# Designing a nanobody against YlqD

A phenylalanine on a helix of YlqD, a protein from Halalkalibacter, offers a broad aromatic face among polar neighbours. The nanobody (VHH) studied here sits against it and reaches across to nearby strands. All structures and binding effects below are computed, not measured.

Target sequence: MKVIRSITVKYIVTEQKKAEIIAQFEQNLLQTKREIEQLTFQLHKALHDAAEHQHYRIKERFQKDLTIREDKLKNIAFQINQAESLTIGMEIEGEKVDSILEVEIGQPWSNLNQPAEIIVKDGIIQEIREGR

Starting nanobody: QVQLQESGGGLVQPGGSLRLSCAASGSTSGIFTMGWYRQAPGKQRELVAAITSGGNTYYADSVKGRFTISRDNAKNTVYLQMNSLKPEDTAVYYCTATGLITQNQYWGQGTQVTVSS

Backbone model:
Amino acid sequence: MKVIRSITVKYIVTEQKKAEIIAQFEQNLLQTKREIEQLTFQLHKALHDAAEHQHYRIKERFQKDLTIREDKLKNIAFQINQAESLTIGMEIEGEKVDSILEVEIGQPWSNLNQPAEIIVKDGIIQEIREGR
Amino acid sequence: QVQLQESGGGLVQPGGSLRLSCAASGSTSGIFTMGWYRQAPGKQRELVAAITSGGNTYYADSVKGRFTISRDNAKNTVYLQMNSLKPEDTAVYYCTATGLITQNQYWGQGTQVTVSS
Repeated sequence: MKVIRSITVKYIVTEQKKAEIIAQFEQNLLQTKREIEQLTFQLHKALHDAAEHQHYRIKERFQKDLTIREDKLKNIAFQINQAESLTIGMEIEGEKVDSILEVEIGQPWSNLNQPAEIIVKDGIIQEIREGR
Repeated sequence: QVQLQESGGGLVQPGGSLRLSCAASGSTSGIFTMGWYRQAPGKQRELVAAITSGGNTYYADSVKGRFTISRDNAKNTVYLQMNSLKPEDTAVYYCTATGLITQNQYWGQGTQVTVSS
């Protein structure tokens, strides 16, 4: 009988992997900057289309949304700076993936609960740890 | 998924101290940074402090020298020690966490801190 078991993927930090992590944070930073630009454009358009007595309420709403993104930029910048100091050769936990485990009458129940890990280095599986 | 639960908020007089705690549960081994934001009534949310799993910290200028962030990795808990509290520190304080590989950001429900006579 086949059952599904979750496996933890771990990555060895190489120069390439470190660059990938930083690039993903930089992509998040760029996306947040684009959102700020879109909100700024939408604010300008909303003010242009609205009567003057509505302008304070429009500005207040957009300023809330802009401040959220500006604070997000600060946090991402901190994360990029800290990611640059990651130690080459360390293992870092990534995603979980599903695997198929064959179970048969007579097997220990504990086989289903044993942790399993796949260790990846630069896109290549280096080790499979079956939890023993 | 990561769940965050804040505690330790309350009412305190100016000049007093409080310690906030935030416990993480769920898939916590991939957490890279934890931190605190705050939002006062009628004001925008701001980043207060952050800490990495390695212990490196960030502080907003408005709290430097008064607030200390620390982390107990064994308990998956972050603390914010708030000293010399001012009425301007009155806010809902939110715990946050970010994963290293997935880079998802998680938020707590918030805890109220009130500084008043």

Numbering is sequential along each chain, with no antibody scheme. At the start, the binder's CDR2 covers that phenylalanine, Phe78, while CDR1 and CDR3 reach the target's Gln79, Phe25 and Ile92. Each step changes the binder and is compared with the incumbent, the best design so far.

## Step 1: G54L/Y58Q

What happens when CDR2 gains a leucine and trades a tyrosine for glutamine?

Prediction: Binding is improved, and both changes are kept. Gly54 had no steady contact, whereas Leu54 packs against the target's Met90. Tyr58 lay on the target's Phe78, which Gln58 only grazes. The new hydrophobic contact may outweigh that loss, but neither change is tested alone.

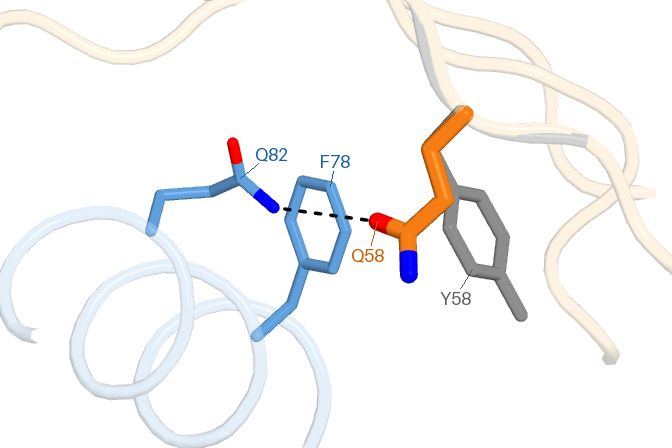
Y58Q beside the target's Phe78 and Gln82, with the old binder overlaid on the new pose (old side chain gray, new orange, target blue). Only one of the repeated predictions is pictured each time, with dashes for its possible hydrogen bonds; the text goes by what most predictions agree on, which may be fewer bonds.

## Step 2: T33A/L54I/T98I

How does the binder fare with two threonines made nonpolar and Leu54 made isoleucine?

Prediction: Binding is reduced, so the incumbent stays. Thr33 in CDR1 and Thr98 in CDR3 hydrogen-bonded to the target's Gln79 and Asn75, respectively. Ala33 and Ile98 offer only packing, while Ile54 still meets the target's Met90. These target amides probably suit hydroxyl partners better.

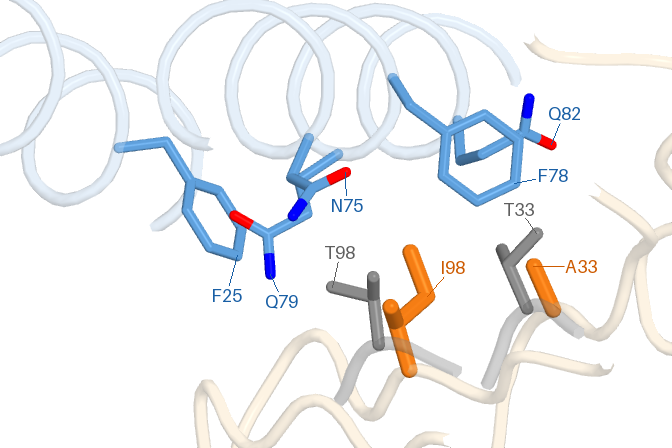
T98I and T33A near the target's Asn75, Phe78, Gln79 and Gln82.

## Step 3: L54E/Q105E

What do glutamates in CDR2 and CDR3 do?

Prediction: Binding is essentially unchanged, and the incumbent remains. Glu54 packs on the target's Met90 as leucine did, and Glu105 retains glutamine's hydrogen bond to the target's Asn75. Both positions seem to tolerate charge.

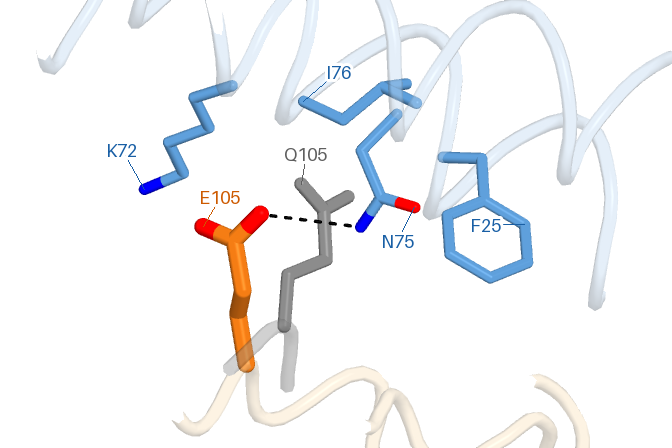
Q105E with the target's Phe25, Lys72, Asn75 and Ile76.

## Step 4: G99A/L100M/Q103Y

What follows from these three CDR3 changes?

Prediction: The variant is set aside, with binding reduced. Tyr103 packs on the target but loses Gln103's hydrogen bonds to Asn28 and the Ile21 backbone. Met100 gives up leucine's contacts with the target's Leu86 and Ile92 and meets Ala83. Ala99 makes no steady contact. Lost polar pairing or poorer packing could be responsible.

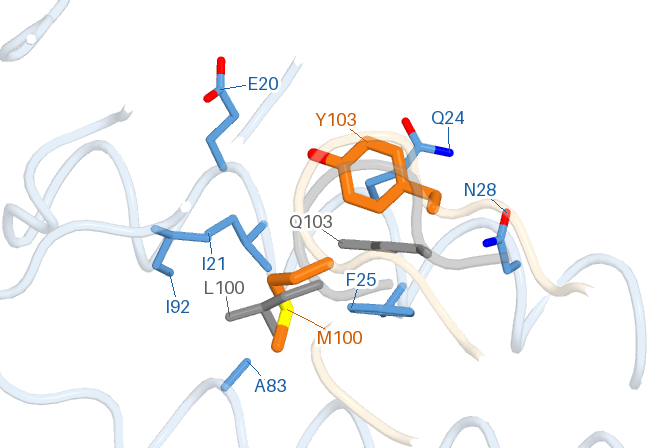
L100M and Q103Y among the target's Ile21, Gln24, Phe25, Asn28 and Ile92.

## Step 5: G30A/I101L

What about alanine in CDR1 with leucine in CDR3?

Prediction: Binding is reduced, and neither change is kept. Leu101 holds isoleucine's contacts with the target's Tyr11, Ile21 and Ile92, but not Gly94. Gly30 brushed the target's Glu93 and Gly94, while Ala30 has no steady partner. Besides these small losses, alanine may restrict the loop's backbone.

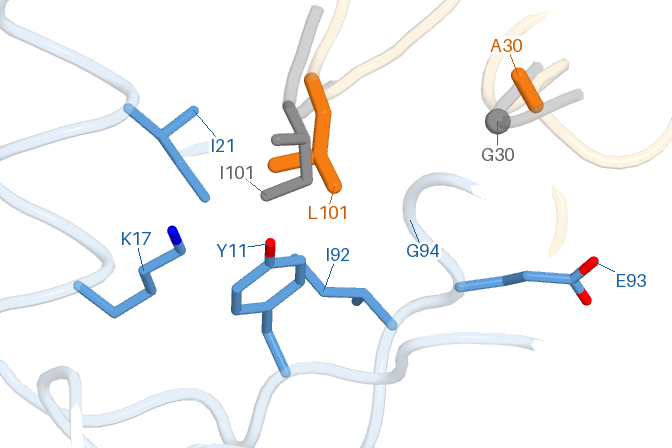
I101L and G30A near the target's Tyr11, Ile21, Ile92, Glu93 and Gly94.

## Step 6: S53L/T57S

How do two changes at the edge of CDR2 play out?

Prediction: Binding is improved, giving a new incumbent. Neither old residue had a steady contact, and Leu53 and Ser57 merely skim the target's Met90 and Phe78. Elsewhere, the binder's Phe32 gains packing on the target's Phe25 and Ala83, and Thr33 on Gln79. The benefit may come indirectly, through better seating of CDR1.

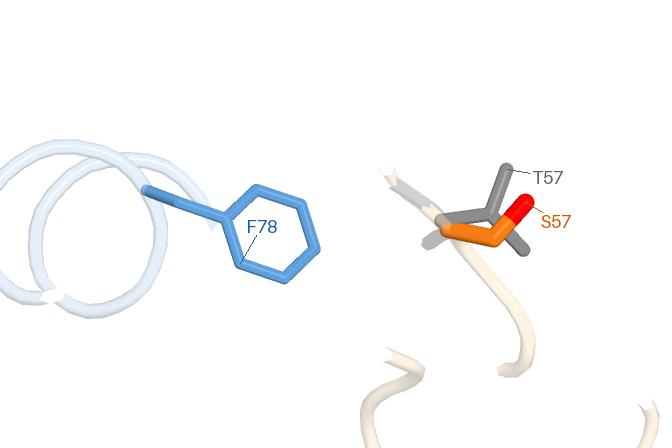
T57S beside the target's Phe78, with the old binder overlaid on the new pose.

## Step 7: T52S/T102S

What if two threonines each lose a methyl group?

Prediction: This pair improves binding and is carried forward. Ser52 in CDR2 preserves threonine's packing on the target's Phe78 and Gln82 and its hydrogen bond to Gln82. Position 102 in CDR3 has no steady contact either way. The binder's Thr33 gains packing on Phe78 and Thr98 a hydrogen bond to Gln79, suggesting a closer fit against the helix.

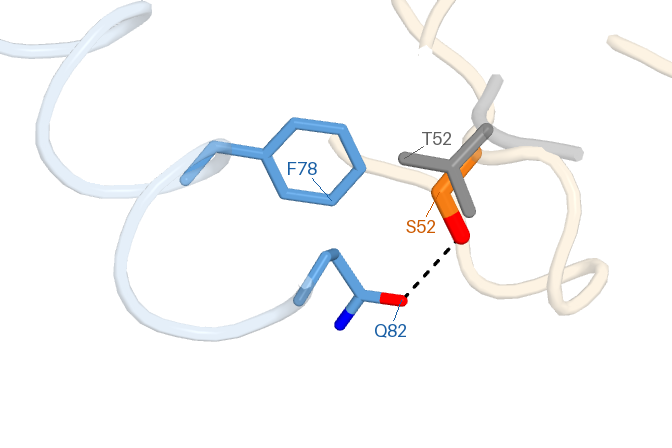
T52S against the target's Phe78 and Gln82.

## Step 8: F32V/S57I

How do valine in CDR1 and isoleucine in CDR2 fare?

Prediction: Binding is greatly reduced, and the incumbent stands. No reliable pose emerges, so the new contacts are unknown. Phe32 spanned the target's Phe25, Gln79, Gln82 and Ala83, a reach valine probably cannot match. Added bulk at Ser57, which grazed the target's Phe78, may also contribute.

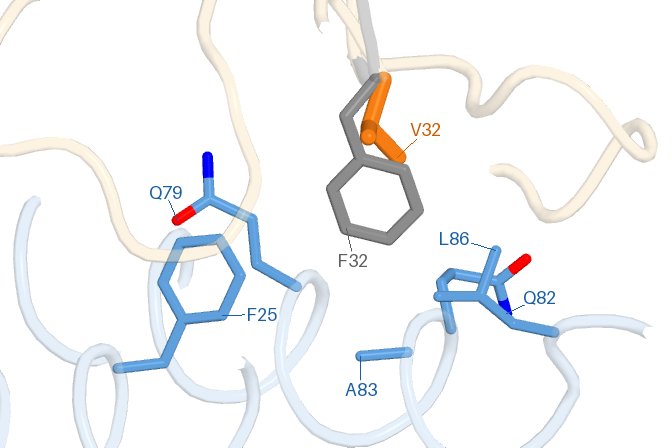
F32V, overlaid on the earlier pose, with the target's Phe25, Gln79, Gln82, Ala83 and Leu86.

## Step 9: L54E/I101G

What happens with glutamate at 54 and glycine at 101?

Prediction: Binding is sharply reduced, so both are dropped. Ile101 packed on the target's Tyr11, Ile92 and Gly94, whereas glycine only brushes Gln24. Glu54 loosens leucine's contact with the target's Ser85, and the binder's Ser29 loses Glu93. Since step 3 tolerated Glu54, the missing hydrophobic side chain at 101 is the likelier cause.

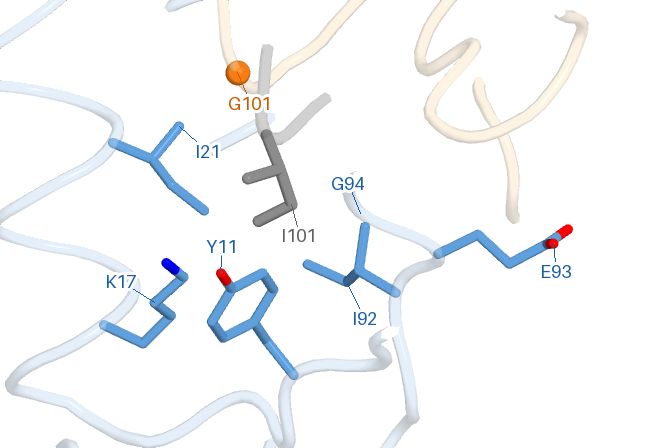
I101G near the target's Tyr11, Ile21, Ile92 and Gly94.

## Step 10: S29P/F32L/L100G

What comes of two CDR1 changes combined with a CDR3 glycine?

Prediction: Binding is reduced, leaving the incumbent in place. Pro29 lacks serine's hydrogen bond to the target's Glu93. Leu32 retains only Phe25 of the ring's target partners. Gly100 all but abandons the target's hydrophobic Ile21, Leu86 and Ile92. Any of these losses could matter.

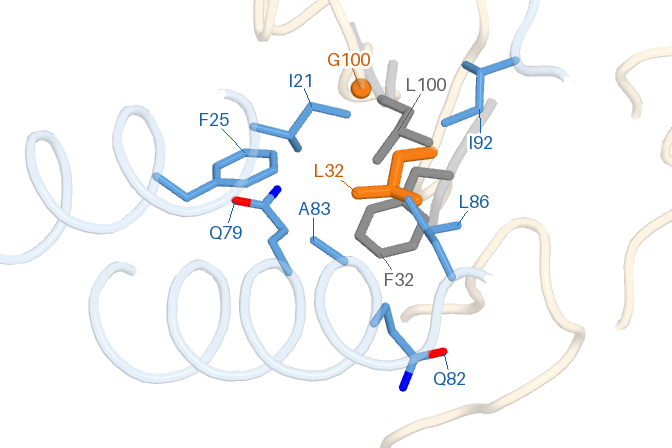
F32L and L100G among the target's Ile21, Phe25, Gln79, Leu86 and Ile92.

## Step 11: S52F/I101G

What if position 52 grows while 101 shrinks?

Prediction: Binding is greatly reduced, with no dependable pose, and the pair is discarded. Phenylalanine cannot replace Ser52's hydrogen bond to the target's Gln82 and may crowd Phe78. Glycine again removes Ile101's side chain from the target's strands, so the ring's own cost is uncertain.

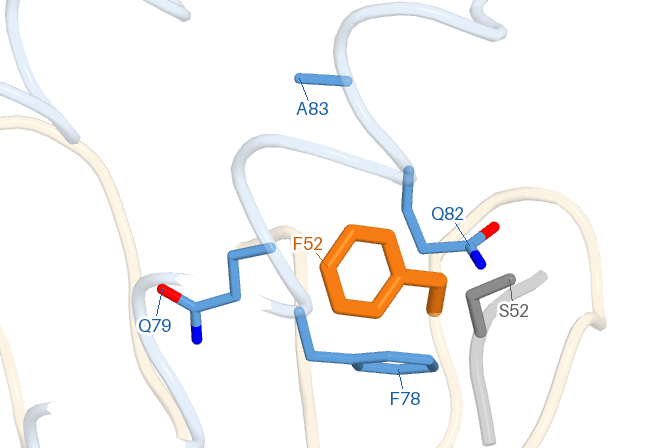
S52F beside the target's Phe78, Gln79, Gln82 and Ala83.

## Step 12: I51V/I101L

What do two swaps between aliphatic residues do?

Prediction: Binding is about unchanged, and the incumbent holds. Val51 in CDR2 grazes the target's Phe78, as isoleucine did. Leu101 keeps the target's Tyr11 and exchanges Ile92 and Gly94 for Ile21. Leucine seems acceptable here, hinting that G30A mattered in step 5, although the backgrounds differ.

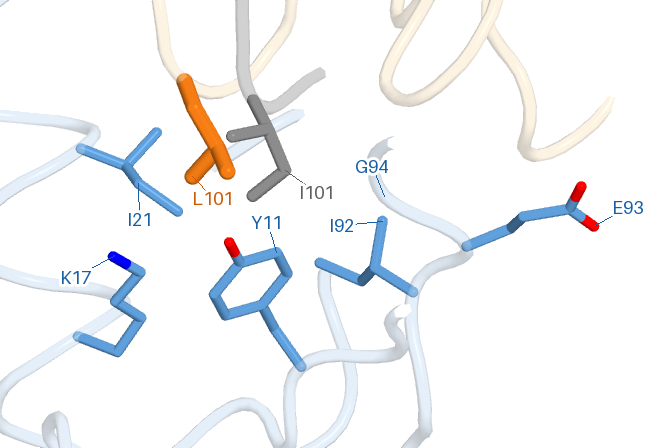
I101L near the target's Tyr11, Ile21, Ile92 and Gly94.

## Step 13: S52T/L53R

How does CDR2 respond to threonine at 52 and arginine at 53?

Prediction: Binding is strongly reduced, and neither is adopted. Thr52 keeps serine's packing but loses the hydrogen bond to the target's Gln82. Leu53 skimmed the target's Leu86 and Met90, while Arg53 finds no steady partner. The binder's Phe32 also loses contacts. Earlier incumbents carried Thr52, so a charge beside this hydrophobic patch is the stronger suspect.

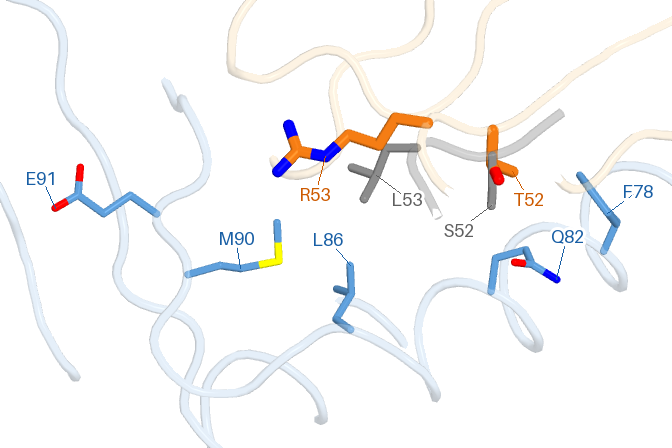
S52T and L53R with the target's Phe78, Gln82, Leu86 and Met90.

## Step 14: S29F/Q58Y

What is the effect of aromatic rings in CDR1 and CDR2?

Prediction: The incumbent stays, as binding is greatly reduced and the pose is uncertain. Ser29 hydrogen-bonded to the target's Glu93, which a phenylalanine side chain cannot do, and Gln58 packed on the target's Phe78. The starting design accommodated Tyr58, so suspicion falls more on Phe29.

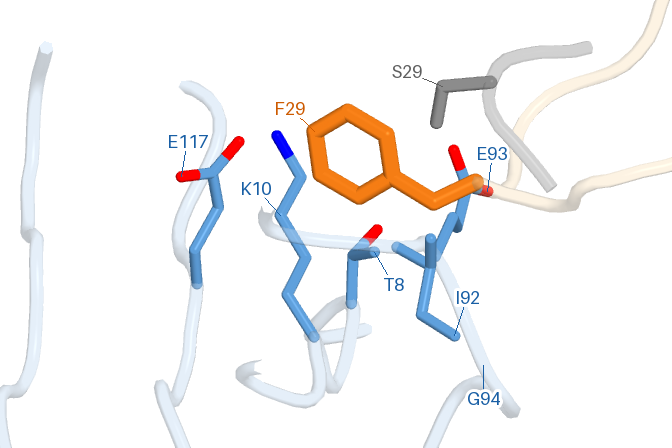
S29F, overlaid on the earlier pose, near the target's Ile92, Glu93 and Gly94.

## Step 15: Y59Q/G99T/Q105E

What follows from one CDR2 change and two in CDR3?

Prediction: Binding is improved, and all three are kept. Tyr59 only brushed the target's Lys74, and none of the new residues makes a steady contact. The binder's Phe32 gains packing on the target's Leu86, but the contacts do not otherwise explain the result.

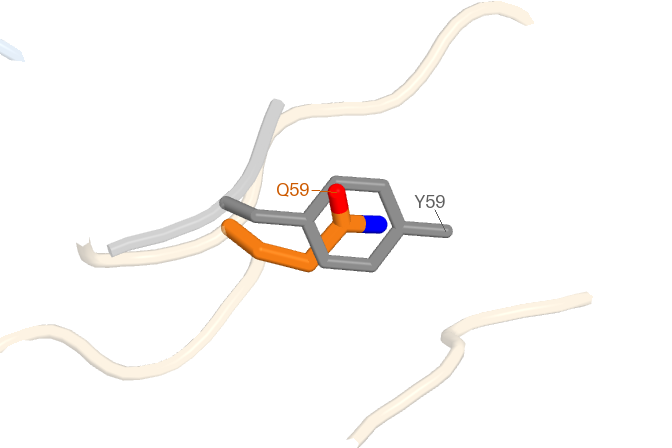
Y59Q, with no target residue close enough to be drawn.

## The resulting design

The best design overall combines steps 1, 6, 7 and 15. Its predicted binding is greatly improved over the start, and its modelled interface is confident.

Final nanobody: QVQLQESGGGLVQPGGSLRLSCAASGSTSGIFTMGWYRQAPGKQRELVAAISLLGNSQQADSVKGRFTISRDNAKNTVYLQMNSLKPEDTAVYYCTATTLISQNEYWGQGTQVTVSS

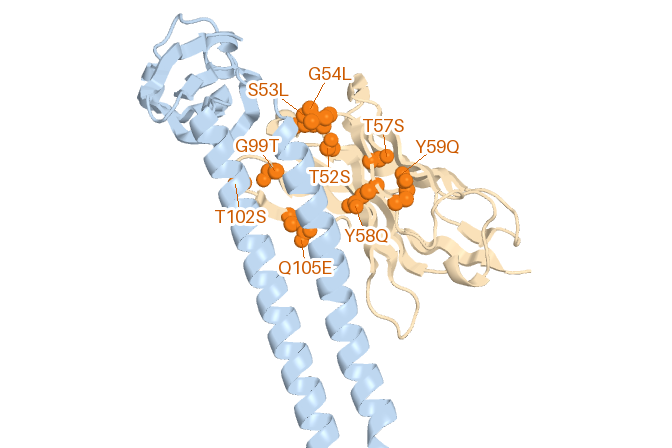
The final complex, with the target pale blue, the binder pale orange and side chains that differ from the start as orange spheres.

## What this target wants

The changes came in groups, so individual preferences are inferences. The predictions favor a hydrophobic centre: an aromatic ring at binder position 32 between the target's Phe25 and Gln79, leucine at 100 against Ile21, Leu86 and Ile92, and isoleucine or leucine at 101 against Tyr11.

Around it, they favor polar partners: the binder's Ser29 for the target's Glu93, Thr33 and Thr98 for Gln79, Ser52 and Asn56 for Gln82, and Gln103 for Asn28 and the Ile21 backbone. Leucine suits binder positions 53 and 54. The framework contributes through Gln44 and Leu47, although its Glu46 lies near the target's like-charged Asp71, a possible cost left untested.

The predictions argue against shrinking binder positions 32, 100 or 101, placing rings at 29 or 52, putting arginine at 53, and trading hydrogen bonds for packing alone.